A nanobody against an excisionase-family DNA binding domain

Our target is the DNA binding domain of an excisionase-family protein from Mycobacteriaceae: MSENDMVTEQLADTVDESPLHTVPEPPRLYTMEEAADRLRVSREYLYRLRKSGDLIVVKFGRRVLVESAEIDRVIAAARTAA

Our starting binder is this nanobody: QVQLQESGGGLVQPGGSLRLSCAASGSISRFNQLGWYRQDPGKGRELVALINKRGNTQYAGSVKGRFTISRDNAKNTVYLEMSSLKPEDTAVYYCNADLLTPDYHEEEFWGQGTQVTVSS

Predicted structure:
Amino acid sequence: MSENDMVTEQLADTVDESPLHTVPEPPRLYTMEEAADRLRVSREYLYRLRKSGDLIVVKFGRRVLVESAEIDRVIAAARTAA
Amino acid sequence: QVQLQESGGGLVQPGGSLRLSCAASGSISRFNQLGWYRQDPGKGRELVALINKRGNTQYAGSVKGRFTISRDNAKNTVYLEMSSLKPEDTAVYYCNADLLTPDYHEEEFWGQGTQVTVSS
Repeated sequence: MSENDMVTEQLADTVDESPLHTVPEPPRLYTMEEAADRLRVSREYLYRLRKSGDLIVVKFGRRVLVESAEIDRVIAAARTAA
Repeated sequence: QVQLQESGGGLVQPGGSLRLSCAASGSISRFNQLGWYRQDPGKGRELVALINKRGNTQYAGSVKGRFTISRDNAKNTVYLEMSSLKPEDTAVYYCNADLLTPDYHEEEFWGQGTQVTVSS
């Protein structure tokens, strides 16, 4: 596990005093709240998209997350829905 | 209560192709999302492919261009077409369905899994 981007984990906690996670690319997975903020819509709007099957989510344990590519798709779909 | 049953797994040589099917005991049109995940021994499940009610899809980067998810609402079946298979695609593949009820309660359904082994 830890391939390497060992960033990670407990050892990352102990040795990484370097500037925080310099992850210039944002994580590919966002919570529903983060996705709503990025889309500039309410969380309720996103749950409606999810309920209608218009928002794809990824299951990760008990968490429900949204990939960055899906956020891009939702933006593109909104531009053509008018 | 919905049950999902996968089929189509098996042993295949590198470069080969397989088609997985996931038959649902009820209408799949009511699910917000359907998908395939896979799991190596000792690891968590990882995303393979997802499809929503409108037919929009997402793929893990490692399978993009090689795998295709599709759904047939008339047959209540989800498919995963796998081509250019590699040894690292060896895993148990699970079908998943996601339902958000009218009161926004989350329900999810999983199949029992089907083994895919890619080995020379």

The site runs from a target helix carrying Tyr47, Arg50 and Lys51, through a loop containing Gly53 and Ile56, into a strand with Val58 and Lys59. The nanobody's CDR3 meets the helix and Lys59, CDR2 lies along the loop, and CDR1 and the framework fill in around them. Numbering is sequential along each chain, with no antibody scheme.

All structures and binding changes here are a model's predictions, not measurements. We compare each mutant with the parent, the best design so far, which stays in place unless I say otherwise.

We begin with Q58G and E106Y together. The binder's Gln58, in CDR2, rests on the target's Ile56 and hydrogen-bonds to Glu70, while Glu106, in CDR3, forms a salt bridge with the target's Arg50. This mutant is predicted to have lower affinity. The model cannot place it reliably. Both changes remove a polar partner for the target, so either could be responsible.

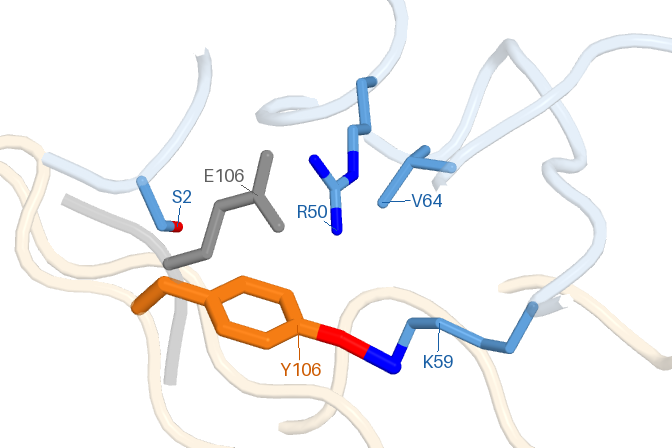
Close-up of E106Y, with the old side chain gray, the new one orange, and target residues including Arg50, Lys59 and Val64 blue. Dashes in these pictures mark polar contacts in a single prediction; a bond that most other predictions lack is treated as absent in the text.

Next is Q33L, in CDR1. Gln33 touches the target's Ile56 and Val57 and hydrogen-bonds to the Val57 backbone. The change is predicted to hurt binding, and the pose is uncertain. Leucine might seem suited to these greasy neighbors, but it cannot make that hydrogen bond, which may be the cost.

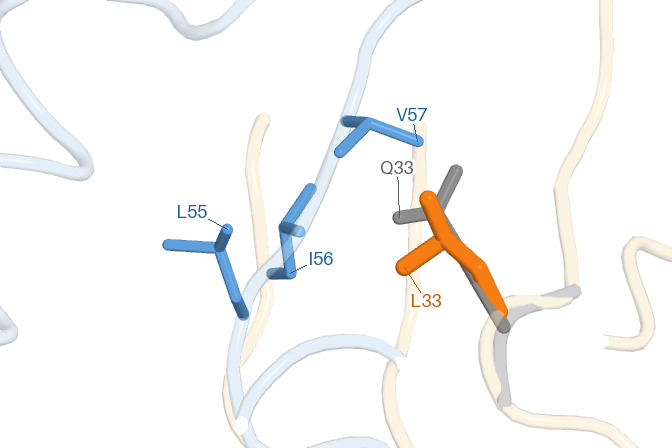
Q33L, laid onto the parent's pose, beside the target's Leu55, Ile56 and Val57.

In CDR3, Tyr104 leans on the target's Tyr47. If we introduce Y104V, we expect steady binding. The model gives no dependable pose, though, so this is only weak evidence that the ring is dispensable.

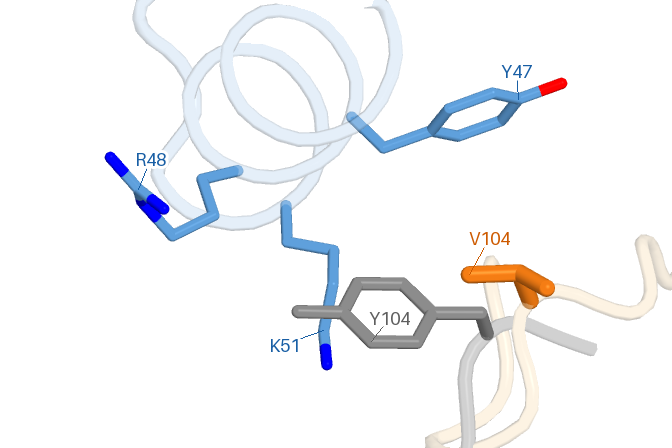
Y104V with the target's Tyr47, Arg48 and Lys51.

Now take L50I with E108D. The binder's Leu50, in CDR2, sits against the target's Ile56, and Glu108, in CDR3, pairs with the target's Lys59. Together the changes produce a large predicted gain, and this mutant becomes the parent.

Both new residues keep the old partners, but their surroundings shift. The binder's Asn96 gains a hydrogen bond to Lys59, and its Lys53 gains one to the target's Lys51 backbone. Its Gln58 switches from Glu70 to Glu67, while its Asn52 stops pressing on Gly53. A differently branched side chain and a shorter acid may seat the nanobody better, but we cannot divide the credit.

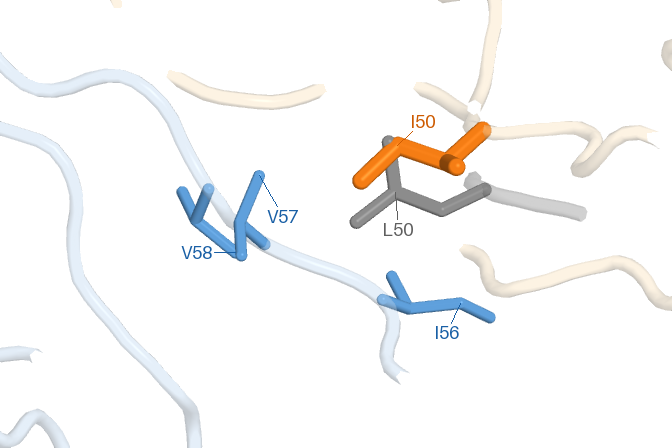
L50I with the target's Ile56, Val57 and Val58.

In this parent, the binder's Tyr104 lies against Tyr47, Arg48 and Lys51 of the target helix. With Y104R, predicted binding worsens. The arginine only grazes Tyr47. The binder's Arg54 picks up contact with Gly53, but Asn96, Leu100 and Glu106 lose hydrogen bonds to the target. A positive charge is probably unwelcome beside Arg48 and Lys51.

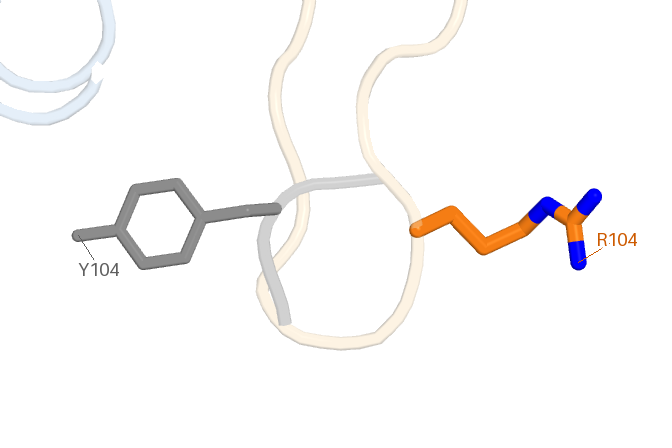
Y104R, with the parent laid onto the new pose and no target residue near enough to draw.

D98V and L100F both fall in CDR3. Asp98 bridges the target's Arg50 and Lys59, while Leu100 nestles against Tyr47, Arg50 and Lys51 and hydrogen-bonds to Lys51 through its backbone. The pair is modelled as a much weaker binder, without a trustworthy pose. Valine removes the charge between two basic residues and phenylalanine may crowd the helix, so there are two suspects.

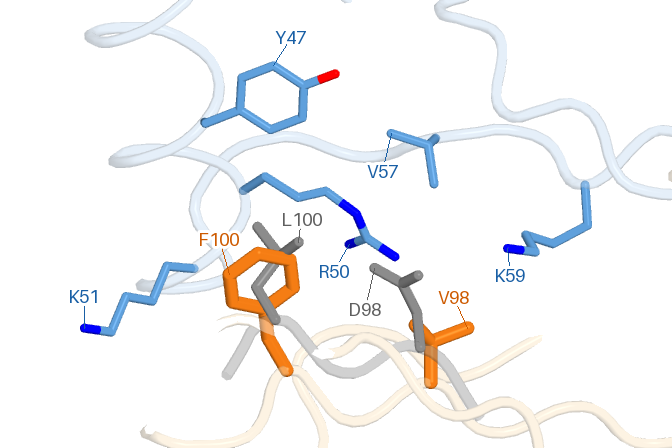
D98V and L100F with the target's Tyr47, Arg50, Lys51, Val57 and Lys59.

Q33W returns to the binder glutamine that hydrogen-bonds to the target's Val57 backbone. This mutant is predicted to have sharply lower affinity, and its placement is unresolved. Neither leucine nor tryptophan replaces glutamine, which suggests the position needs its slender amide.

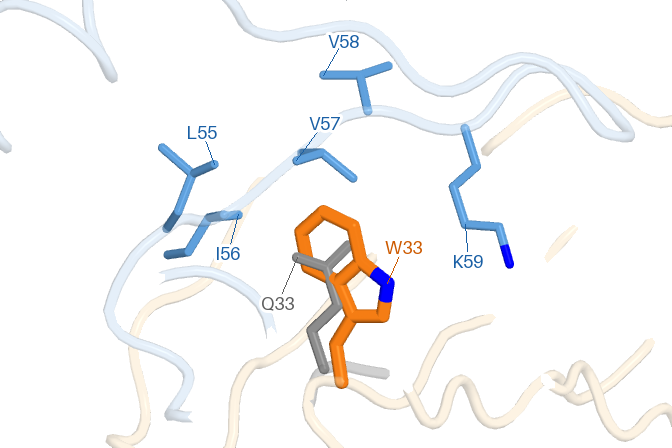
Q33W beside the target's Leu55 through Lys59.

Consider I50L with N96Y. The binder's Ile50 contacts the target's Ile56, and Asn96, in CDR3, hydrogen-bonds to Lys59. The combination is expected to hurt binding badly, and no convincing pose emerges. Tyrosine may be too large beside Lys59, but the return to leucine could also contribute.

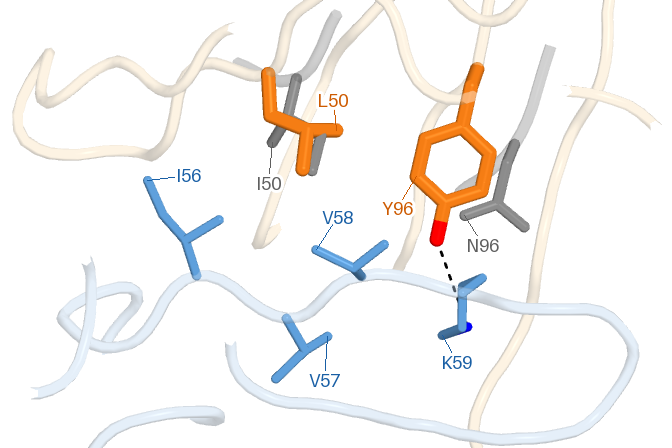
I50L and N96Y with the target's Ile56 through Lys59.

I50Y alone puts a ring where the binder's isoleucine meets the target's Ile56. Here we expect much looser binding. The tyrosine keeps that contact and adds a hydrogen bond to the target's Glu67. However, the binder's Gln58 moves back from Glu67 to Glu70, and Asn96 and Leu100 lose their hydrogen bonds. The ring's bulk seems to disturb the wider fit, outweighing the bond it adds.

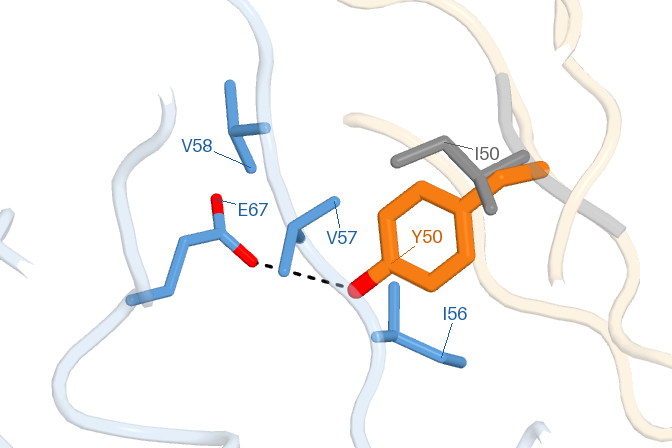
I50Y with the target's Ile56, Val57, Val58 and Glu67.

Y104F removes the hydroxyl from the binder's ring against Tyr47, Arg48 and Lys51. It produces essentially no net change in predicted binding. Phenylalanine touches the same target residues, so the hydroxyl apparently contributes little.

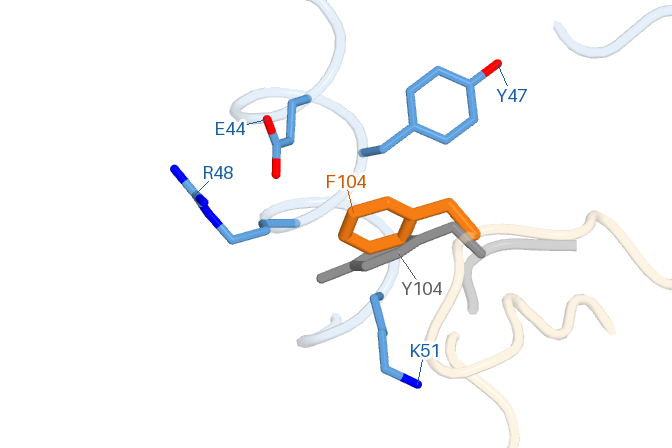
Y104F with the target's Glu44, Tyr47, Arg48 and Lys51.

With D108G, we remove the binder side chain that forms a salt bridge with the target's Lys59. Predicted binding worsens greatly, and the model finds no secure pose. Since this is a single change, the aspartate evidently matters, probably through its charge, although glycine may also loosen CDR3.

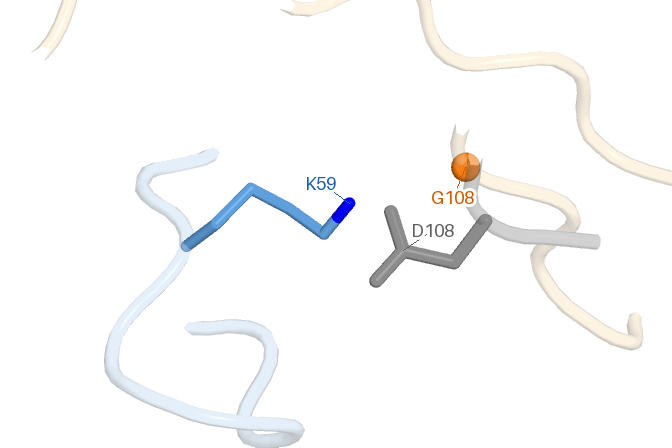
D108G with the target's Lys59.

I50L and D108V together alter the binder's contact with Ile56 and its salt bridge to Lys59. This mutant is modelled as a far weaker binder, again with an uncertain pose. That fits a need for the acid at 108, but leaves the effect of I50L itself unknown.

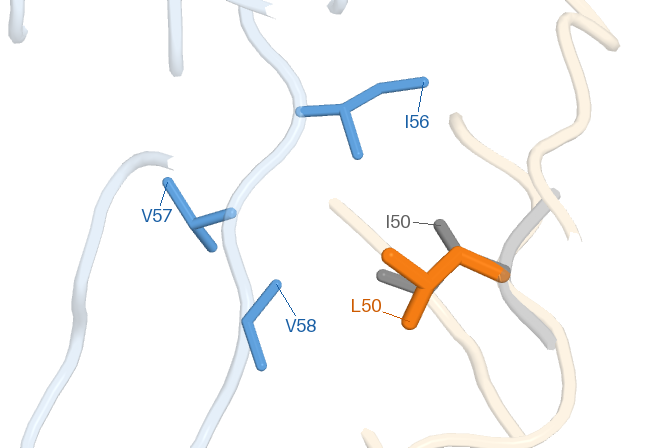
I50L with the target's Ile56, Val57 and Val58.

Over in CDR2, we have K53R. The binder's Lys53 touches the target's Ser52 and Gly53 and hydrogen-bonds to the Lys51 backbone. The mutant is predicted to roughly preserve affinity. Arginine keeps the hydrogen bond but gives up the other contacts, and the binder's Glu106 stops pressing on Tyr47. Either long, basic side chain seems to serve.

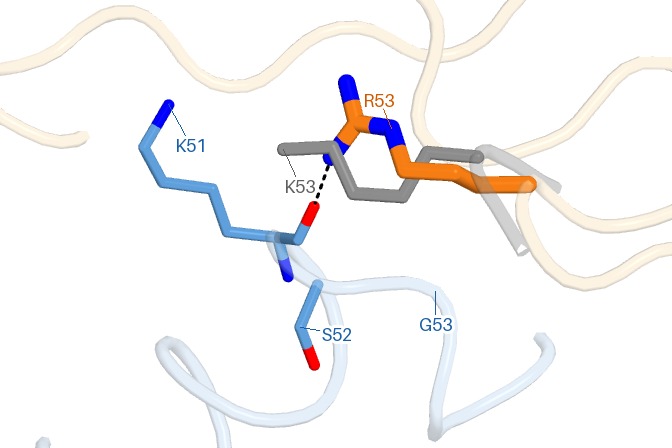
K53R with the target's Lys51, Ser52 and Gly53.

Y104L swaps the binder's ring over Tyr47, Arg48 and Lys51 for an aliphatic side chain. The change is predicted to help binding, and this mutant becomes the parent. Leucine touches the same target residues, so the contacts alone do not explain the gain. Its shape may fit the helix better than a flat ring or the shorter valine.

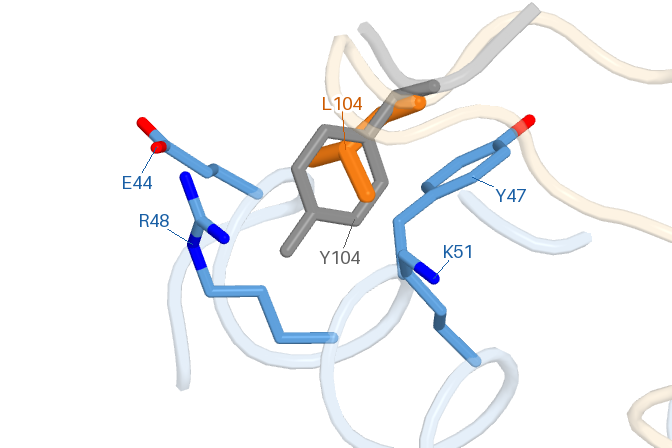
Y104L with the target's Glu44, Tyr47, Arg48 and Lys51.

Nearby, the binder's Leu100 covers the target's Tyr47, Arg50 and Lys51. If we introduce L100N, we expect far looser binding. Asparagine retains only Arg50. The binder's Leu104 also comes away from Tyr47 and Arg48, and Glu106 from Tyr47. Leu100 likely acts as a hydrophobic anchor that holds its neighbors against the helix.

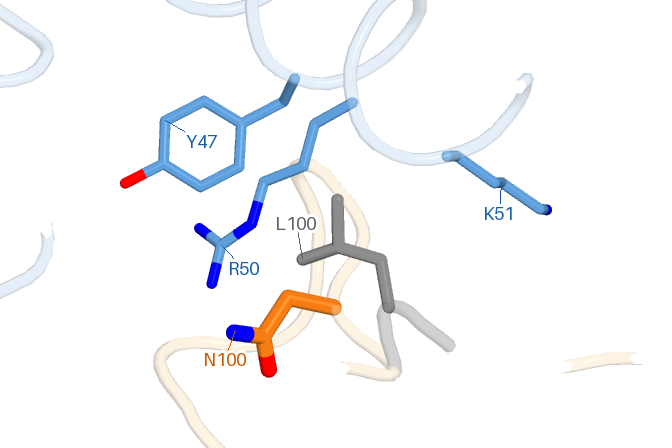
L100N with the target's Tyr47, Arg50 and Lys51.

D98E lengthens the binder's acid between the target's Arg50 and Lys59 by one carbon. It produces a large loss in predicted binding. The salt bridges survive, and only Asn96's hydrogen bond to Lys59 goes, so the contacts hardly account for the size of the drop. Perhaps the longer side chain strains a tight arrangement.

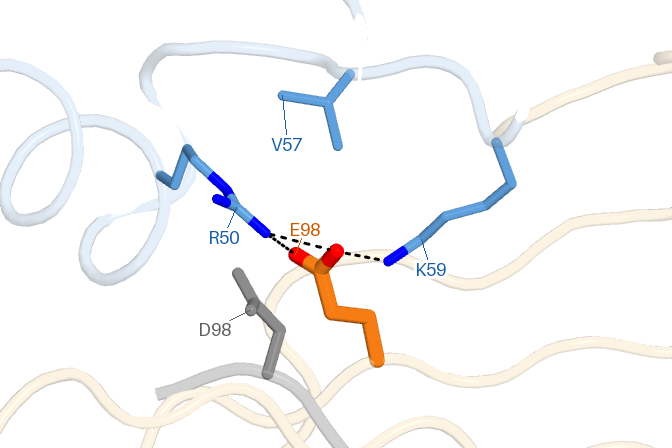
D98E with the target's Arg50, Val57 and Lys59.

N52S concerns CDR2, where the binder's Asn52 hydrogen-bonds to the backbone of the target's Gly53. Predicted binding improves, and this mutant becomes the parent. Serine keeps the bond and settles against Gly53 and Ile56, although the binder's Lys53 loses its bond to Lys51. The smaller side chain probably lets the two loops sit closer.

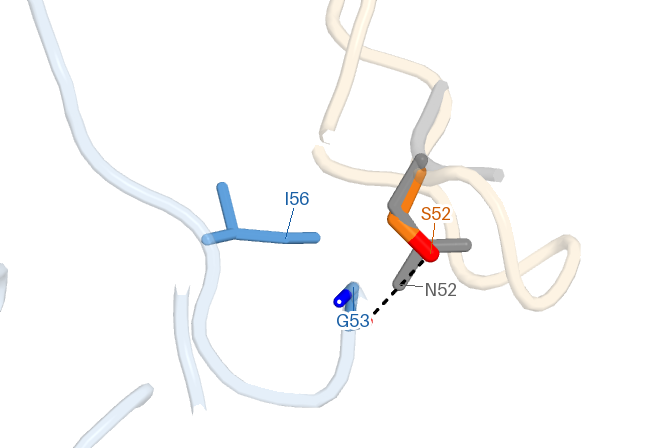
N52S with the target's Gly53 and Ile56.

Now we pair S52D with L104I. The binder's Ser52 holds Gly53 and Ile56, and Leu104 in this parent rests on Tyr47 and Arg48. The mutant is modelled as a much weaker binder. Aspartate loses the hydrogen bond and only brushes the target loop, while isoleucine makes no lasting contact.

The binder's Lys53 regains its bond, but Arg54 stops pressing on Gly53 and Asp54, and Leu100 loses its backbone bond. Aspartate may be repelled by the target's Asp54, and isoleucine may branch too near the backbone. We cannot separate the two effects.

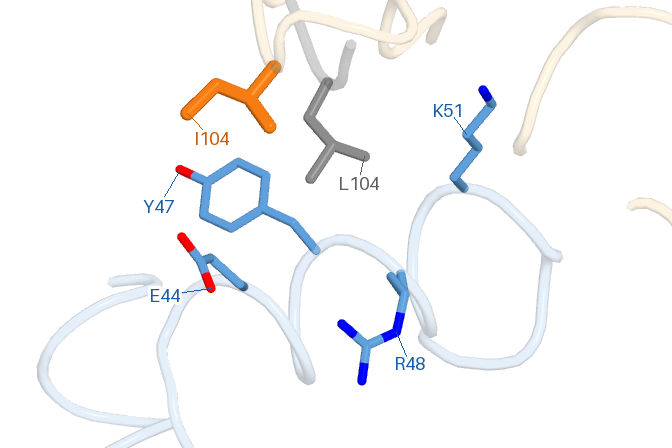
L104I with the target's Glu44, Tyr47, Arg48 and Lys51.

The best design overall carries L50I, N52S, Y104L and E108D. It is predicted to bind far better than the start, with a confidently modelled interface, and its sequence is: QVQLQESGGGLVQPGGSLRLSCAASGSISRFNQLGWYRQDPGKGRELVAIISKRGNTQYAGSVKGRFTISRDNAKNTVYLEMSSLKPEDTAVYYCNADLLTPDLHEEDFWGQGTQVTVSS

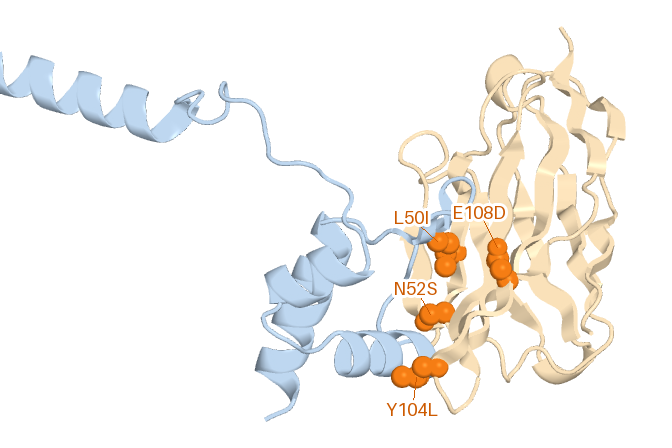
The final complex, with the target pale blue, the binder pale orange, and the side chains changed from the start as orange spheres.

So what does this target want from a binder? Around its Arg50 and Lys59, the predictions favor short acids at binder positions 98 and 108, with Asn96 and Glu106 as accompanying polar contacts. On the helix around Tyr47, they favor leucines at 100 and 104. Along the target's loop, they favor Gln33 reaching the Val57 backbone, a small serine at 52 beside Gly53, and a compact hydrophobe at 50 against Ile56, though isoleucine's advantage over leucine is never isolated. Position 53 accepts lysine or arginine.

The predictions argue against bulky rings at 33 and 50, a polar asparagine at 100, a positive charge at 104, and removing the acid at 108. Even the right charge can fall short, as glutamate at 98 shows: length and shape appear to count as much as chemistry.